A methionine on a helix of the target stood out in this binding site, since two aromatic side chains of the starting binder converged on it. The target was a carboxymuconolactone decarboxylase-like domain-containing protein from Pseudomonadota, and the design was a three-helix minibinder of 66 residues.

Target sequence: MTENDKPKDELLAKGLAMMDEVYGPGVSDMTAMVADYPYPGETVRHLFGEIWNRPHLSIRDRRLLVLGATAMLGRPDLVEVQVRGAILNNELDDNQLEEVALQLAFYAGWGNTTAVWKGIQEAKKKVAEERAAQAKT

Starting binder: SIRRRFRKILNNPESPDGTIRAFQANFGDFLEPDEDDDGDEDEARREFREAYEEFMRAYEEKKRQQ

Folding the sequences together gives this model.
């Protein structure tokens, strides 16, 4: 009975779909397994189901904001995740990815931007490998 | 079960390394015990973490065979 009385999962469904749009197919399957826990459940419902779904900035625009934020962390692994999503969605071409690194060099600092550039190159490499593997099937 | 769901993901040809890393980027903190504050880890969180660790070992094994 309590399972049937929960506020229904329109936010969850929207959040899971948005995560696949942001990061590529398959991430929603893993996310669904944690959606009943408080922190992951709030993240998928509100960050992805509501905030990412708002109409006034596109997914691409919101991704550029997140790239700026993750650049300040100096972590190429976090940049790679976002750039992979951008490549899969055709949001940013190679010239535009170079502009991202160039712009951030003057706001996040050259050390953090080296991590941004590394994340971009790793994402390109991995997407190319993924596409080559899929073409063989 | 959690393990059965992970096995389905492992066998899905469209579950590449980038997808797993995207999950970790968003929920990695959920996957790690809180070393500073956690004397009592939630049993459901621990159960998920153990299943996830088993899944990651299986995934890395599959990658090595390629």
């Amino acid at each position: 009975m309590t399972e049937n009385d929960k506020p229904k999962d329109e936010l969850l469904a929207k959040g899971l779909a948005m995560m696949d749009e942001v990061y590529g197919p398959g991430v929603s399957d893993m996310t669904a397994m944690v959606a009943d826990y408080p922190y992951p459940g709030e993240t998928v419902r509100h960050l992805f189901g509501e905030i990412w779904n708002r109409p006034h900035l596109s997914i691409r625009d919101r991704r550029l904001l997140v790239l700026g934020a993750t650049a300040m962390l100096g972590r190429p692994d976090l940049v790679e995740v976002q750039v992979r999503g951008a490549i899969l969605n055709n949001e940013l071409d190679d010239n535009q990815l170079e502009e991202v690194a160039l712009q951030l060099a003057f706001y996040a600092g050259w050390g953090n931007t080296t991590a941004v550039w590394k994340g971009i190159q790793e994402a390109k490499k991995k997407v190319a490998e993924e596409r080559a593997a899929q073409a063989k099937t | 079960s959690i393990r059965r769901r992970f096995r389905k993901i492992l066998n899905n040809p469209e579950s590449p390394d980038g997808t797993i890393r995207a999950f970790q980027a968003n929920f990695g903190d959920f996957l790690e015990p809180d070393e500073d504050d956690d004397g009592d880890e939630d049993e459901a969180r621990r159960e998920f973490r153990e299943a996830y660790e088993e899944f990651m070992r299986a995934y890395e094994e599959k990658k090595r065979q390629q």

That methionine, Met30, lay in a largely nonpolar stretch of the target with Val27, Met33 and Val34. Every structure and binding outcome described here came from computational prediction rather than measurement. Each step was made on the best design so far and compared with it.

## Step 1: I9R, G18E and A25L

In the starting binder, Ile9 grazed target Met30 and Met33, Gly18 grazed target Arg84 and Glu130, and Ala25 rested against target Val81. With all three replaced, the model indicated greatly impaired binding, and the edits were discarded. The variant could not be placed reliably on the target. Each new side chain was larger, so crowding was plausible, but no single edit could be blamed.

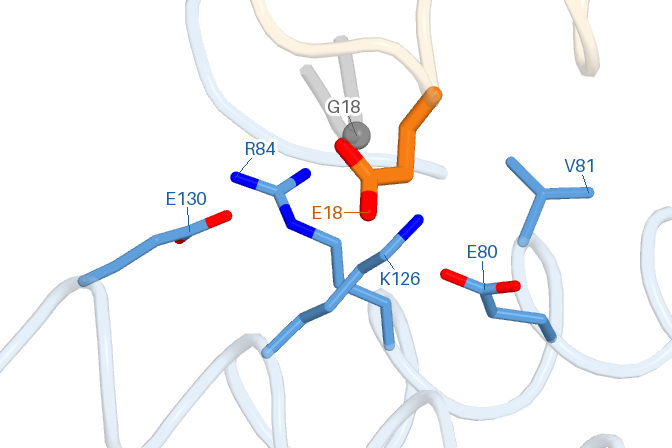
G18E near target Glu80, Val81, Arg84, Lys126 and Glu130, with the old residue in gray, the new in orange and the target's in blue. Throughout, dashed lines are the polar contacts of just the one model drawn; a bond that most other predictions lack is treated as absent in the text.

## Step 2: E14A, D17E and N26L

Binder Glu14, in a loop, had no lasting contact, whereas Asp17 formed a salt bridge with target Lys126. Binder Asn26 lay against target Met19, Tyr23 and Phe48 and hydrogen-bonded to the tyrosine. Together the edits raised predicted affinity, and all were carried forward.

Ala14 brushed target Gln134, Glu17 added packing to the salt bridge, and Leu26 met target Tyr23 and Phe48. Elsewhere, binder Thr19 reached target Met30, Phe27 reached target Tyr39, and Arg45 gained a backbone hydrogen bond to target Tyr37. Glutamate's longer reach or leucine's fit among aromatic rings may have helped, although neither was tested alone.

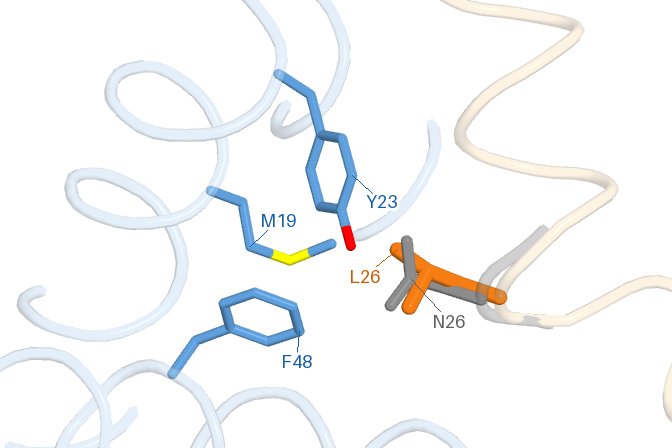
N26L beside target Met19, Tyr23 and Phe48.

## Step 3: R5P

Arg5, in the binder's first helix, leaned on target Met33. The R5P complex was predicted to bind far less tightly than the best design so far, so arginine stayed. Pro5 still touched that methionine, while binder Glu17 lost its packing against target Lys126. These small changes hardly explained the result; proline, which lacks a backbone amide hydrogen, probably disturbed the helix.

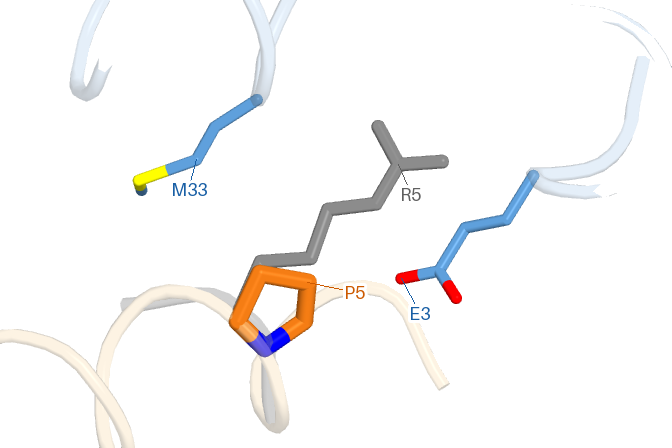
R5P with target Glu3 and Met33, the old binder superimposed on the new pose.

## Step 4: F30Y

Phe30, in the binder's second helix, sat among target Val34, Tyr37 and Pro40. Given F30Y, computed binding dropped, and the edit was set aside. The tyrosine kept the latter two partners but lost Val34, and binder Arg45 lost its hold on target Tyr37. The added hydroxyl may have fitted poorly in these mostly nonpolar surroundings and shifted the ring.

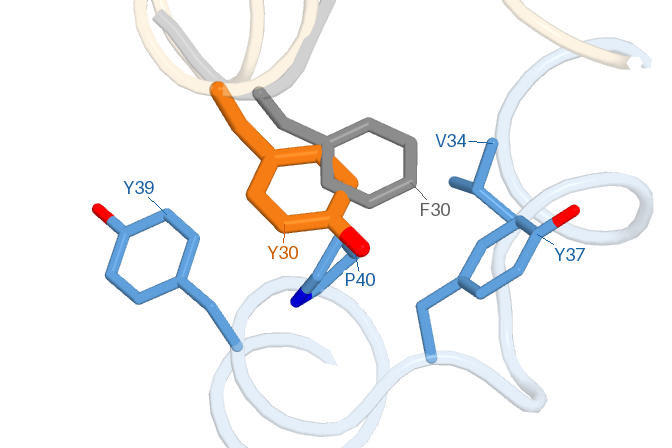
F30Y among target Val34, Tyr37, Tyr39 and Pro40.

## Step 5: A22L

Ala22, also in the second helix, presented its methyl group to target Tyr23 and Val27. After A22L, the binder was expected to bind much more tightly, and this became the best design so far.

Leu22 kept both partners and extended to target Val81, suggesting that it filled hydrophobic space that alanine had left open. In the first helix, binder Ile2, Phe6 and Ile9 gained contacts with target Met33, Met30 and Asp29, respectively. Meanwhile, binder Thr19 lost its hydrogen bond to target Pro25 and its packing against Gly26, and binder Leu26 parted from target Phe48, as though the whole binder had resettled.

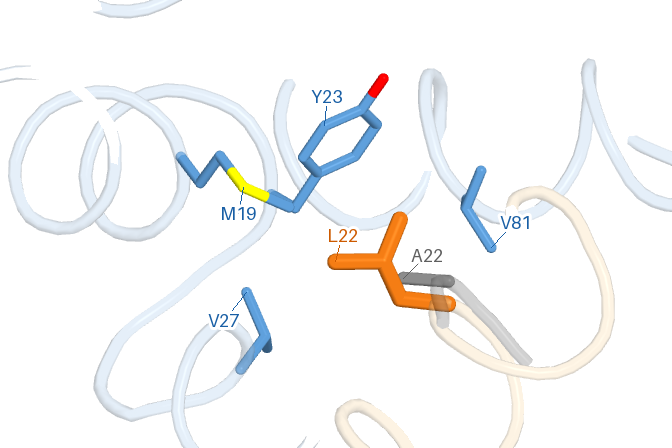
A22L amid target Met19, Tyr23, Val27 and Val81.

## Step 6: G28P, E43A and A44S

Binder Gly28 and Glu43 had no persistent partners, and Ala44 only skimmed target Tyr37. In the triple variant, the modelled association was about as strong as in the best design so far, which was retained. Pro28 and Ala43 remained unengaged and Ser44 stayed marginal, consistent with these positions contributing little to the interface.

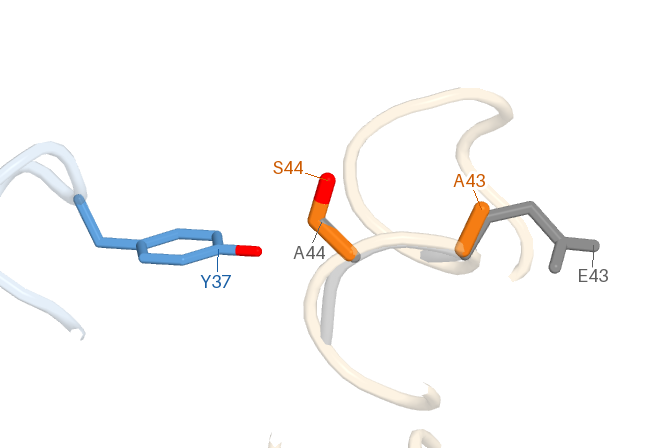
A44S and E43A near target Tyr37.

## Step 7: I2V, E17D and L26D

Binder Ile2 lay against target Met33, and Glu17 paired with target Lys126. Binder Leu26 by now only brushed target Met19, Tyr23, Tyr39 and Leu78. The prediction for these edits was impaired binding, and none was kept.

Val2 made only glancing contact with the methionine, Asp17 lost the salt bridge, and Asp26 merely grazed target Tyr39. Binder Phe48 also left target Met30. Shorter side chains or a charge among nonpolar neighbours could have been responsible, although Asp17 had managed the salt bridge in the starting design.

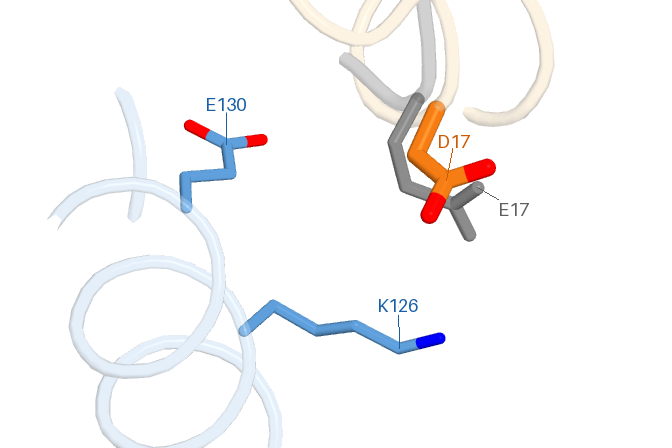
E17D beside target Lys126 and Glu130.

## Step 8: R5A, F27V and R45Q

Binder Arg5 touched target Met33, Phe27 nestled among target Thr31, Tyr39, Pro40 and Thr43, and Arg45 made a backbone hydrogen bond to target Tyr37. Replacing them lowered predicted affinity sharply, and the variant was rejected. No dependable complex emerged. Loss of the well-surrounded phenyl ring was a likely cause, but the removal of both arginines could also have mattered.

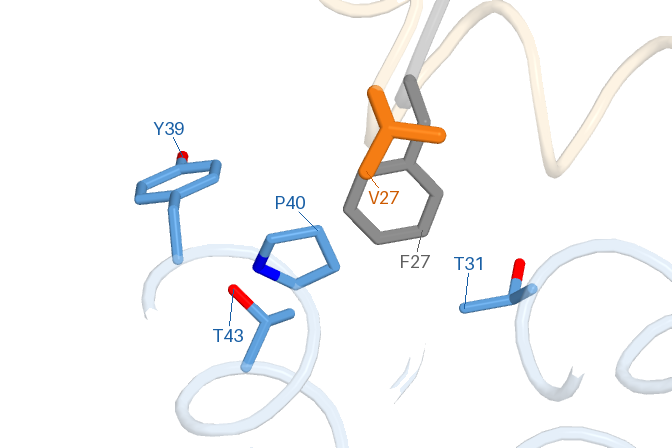
F27V among target Thr31, Tyr39, Pro40 and Thr43.

## Step 9: F6R, F23Y and F30Y

Binder Phe6 covered target Met30 and Met33, Phe23 met target Met30, Thr31 and Val34, and Phe30 adjoined target Val34, Tyr37 and Pro40. The edited complex was computed to bind far less tightly, so the phenylalanines remained. Its geometry was too uncertain to assign contacts. Every edit brought polarity to a hydrophobic face; F30Y alone had cost less in an earlier background, suggesting that one or both of the others added to the loss.

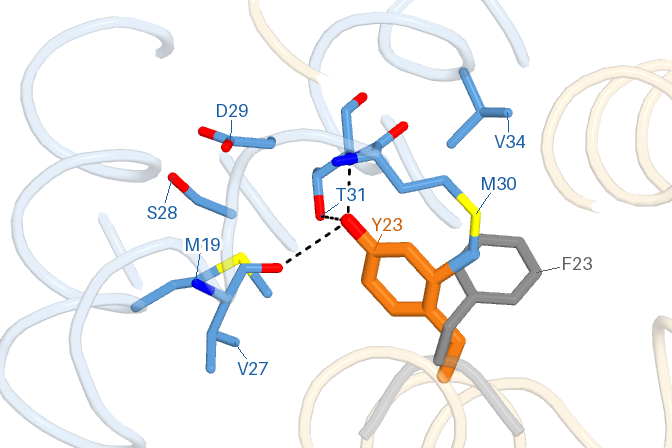
F23Y with nearby target residues, including Val27, Met30, Thr31 and Val34.

## Step 10: I9Y, A25N and E41W

Binder Ile9 rested on target Asp29 and Ala25 on target Asp77. Backbone hydrogen bonds also linked Ala25 to target Arg75 and binder Glu41 to target Tyr37. With these edits, predicted binding fell steeply, and they were dropped. The model found no trustworthy arrangement of the two chains. Added bulk may have obstructed their approach, though the position responsible was unresolved.

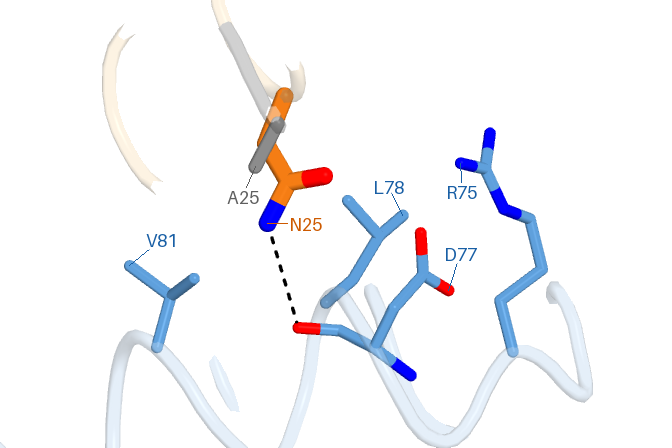
A25N near target Arg75, Asp77, Leu78 and Val81.

## Step 11: I20W

Ile20, in the binder's second helix, had only slight contact with target Met30. After I20W, the binder was expected to bind much more loosely, and isoleucine was kept. There was no reliable complex to explain why. The large indole may have collided with the target or disrupted packing between the binder's own helices.

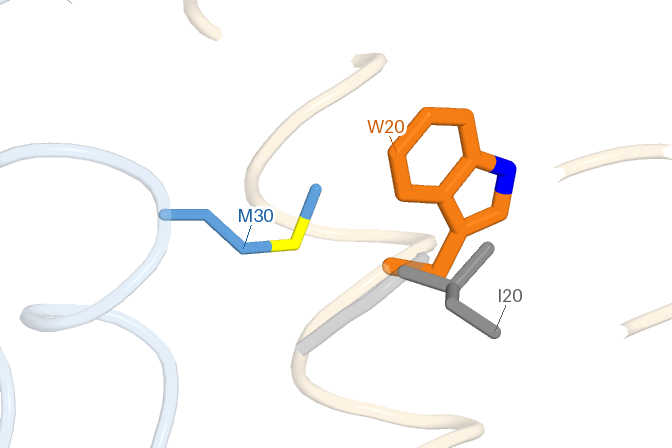
I20W beside target Met30.

## Step 12: F23R

Binder Phe23 lay across target Met30, Thr31 and Val34. In the F23R variant, the computed interaction was far weaker than in the best design so far, and the edit was discarded.

Of those partners, Arg23 retained only Met30. Binder Leu22 and Leu26 gained some packing, but polar links disappeared between Thr19 and target Gly26, Arg21 and target Glu80, and Ala25 and target Arg75. A flexible, charged side chain probably could not replace the ring in seating the second helix.

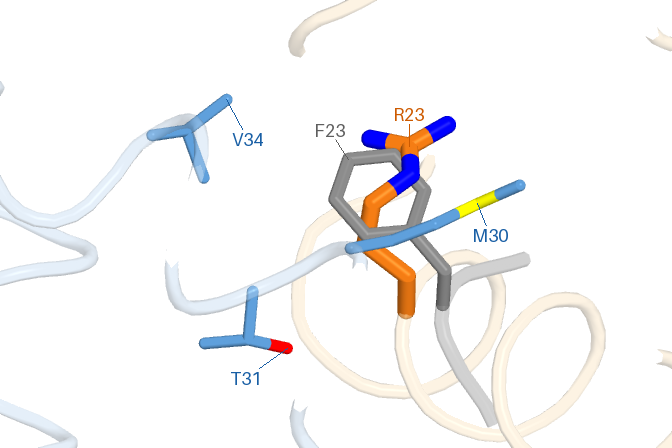
F23R against target Met30, Thr31 and Val34.

## Step 13: D40A

Asp40, in the binder's third helix, made no sustained contact with the target. The model returned essentially unaltered binding for D40A, which was not adopted. Alanine likewise found no partner, so this charge appeared dispensable.

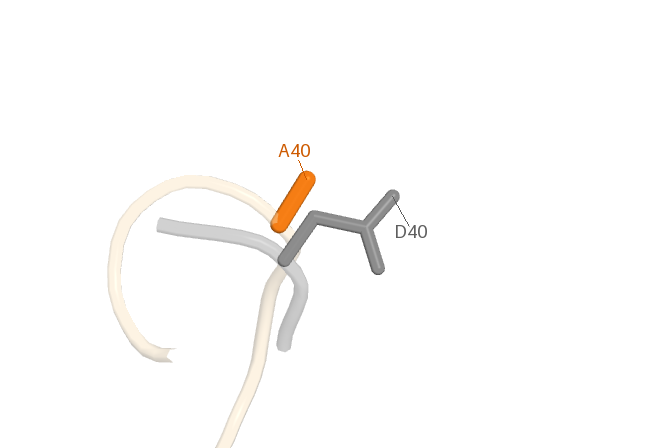
D40A, with no target residue near enough to be drawn.

## Step 14: L22M

Binder Leu22 bridged target Tyr23, Val27 and Val81. L22M left predicted affinity about unchanged, and leucine stayed. Methionine exchanged target Val81 for Met19, while binder Leu26 regained target Phe48. Taken with A22L, this suggested that nonpolar volume mattered more here than exact shape.

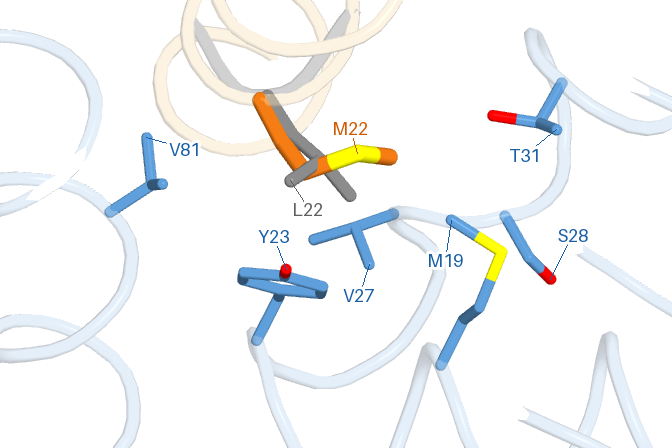
L22M among target residues including Met19, Tyr23, Val27 and Val81.

## Step 15: A44S

Binder Ala44 lay just within reach of target Tyr37. The A44S complex was modelled to bind about as tightly as the best design so far and did not replace it. As in step 6, serine only skimmed the tyrosine, its hydroxyl apparently adding nothing useful.

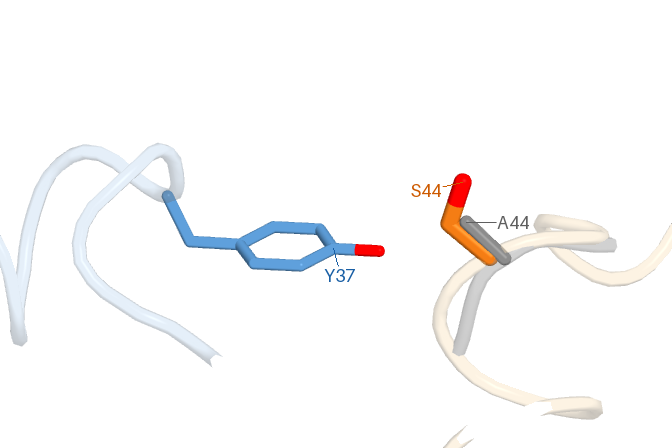
A44S beside target Tyr37.

## Step 16: A25S

Binder Ala25 touched target Asp77 and shared a backbone hydrogen bond with target Arg75. Given A25S, predicted binding stayed roughly level, and alanine was retained. Serine preserved both interactions and added a hydrogen bond to Asp77, whose benefit may have been offset by the cost of displacing water.

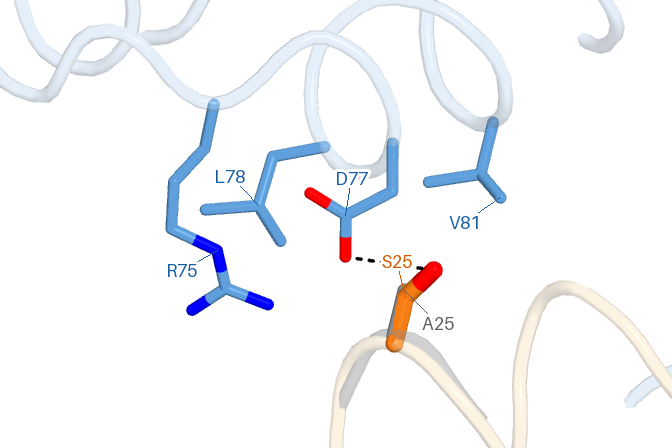
A25S near target Arg75, Asp77, Leu78 and Val81.

## The resulting design and the target's preferences

The best design overall came from step 5. It carried E14A, D17E, A22L and N26L and was predicted to bind far better than the start.

Final binder: SIRRRFRKILNNPASPEGTIRLFQALFGDFLEPDEDDDGDEDEARREFREAYEEFMRAYEEKKRQQ

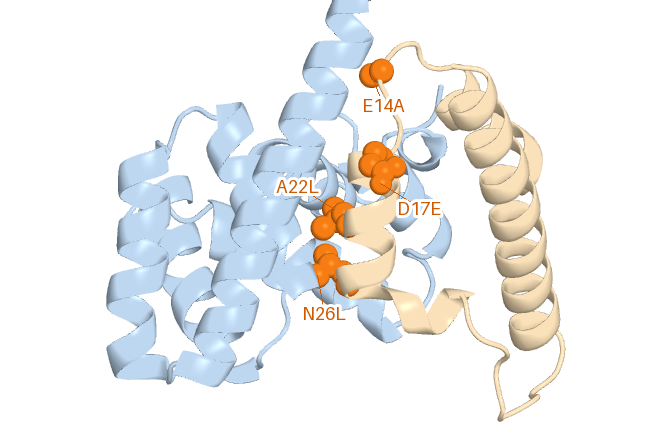
The whole final complex, with the target in pale blue, the binder in pale orange and side chains that differ from the start as orange spheres.

The predictions favored a hydrophobic face centred on the binder's second helix. Position 22 was best served by a sizeable nonpolar side chain, leucine or methionine, against target Tyr23 and Val27. Phenylalanine was favored at binder positions 23 and 30 and, on less direct evidence, at 27, together covering the target from Met30 to Thr43. From the flanking helices, binder Ile2, Arg5, Phe6, Phe48, Tyr52 and Phe55 enclosed target Met30 and Met33.

Around this core, the preferred design paired binder Glu17 with target Lys126 and binder Arg21 with target Glu80, and a small residue, alanine or serine, suited position 25. Support for binder Glu17 and Leu26 came only from combined edits, while the changes tried at 28, 40, 43 and 44 made little difference. The predictions argued against proline at binder position 5, tryptophan at 20, and charge or added hydroxyl groups on the central aromatic face.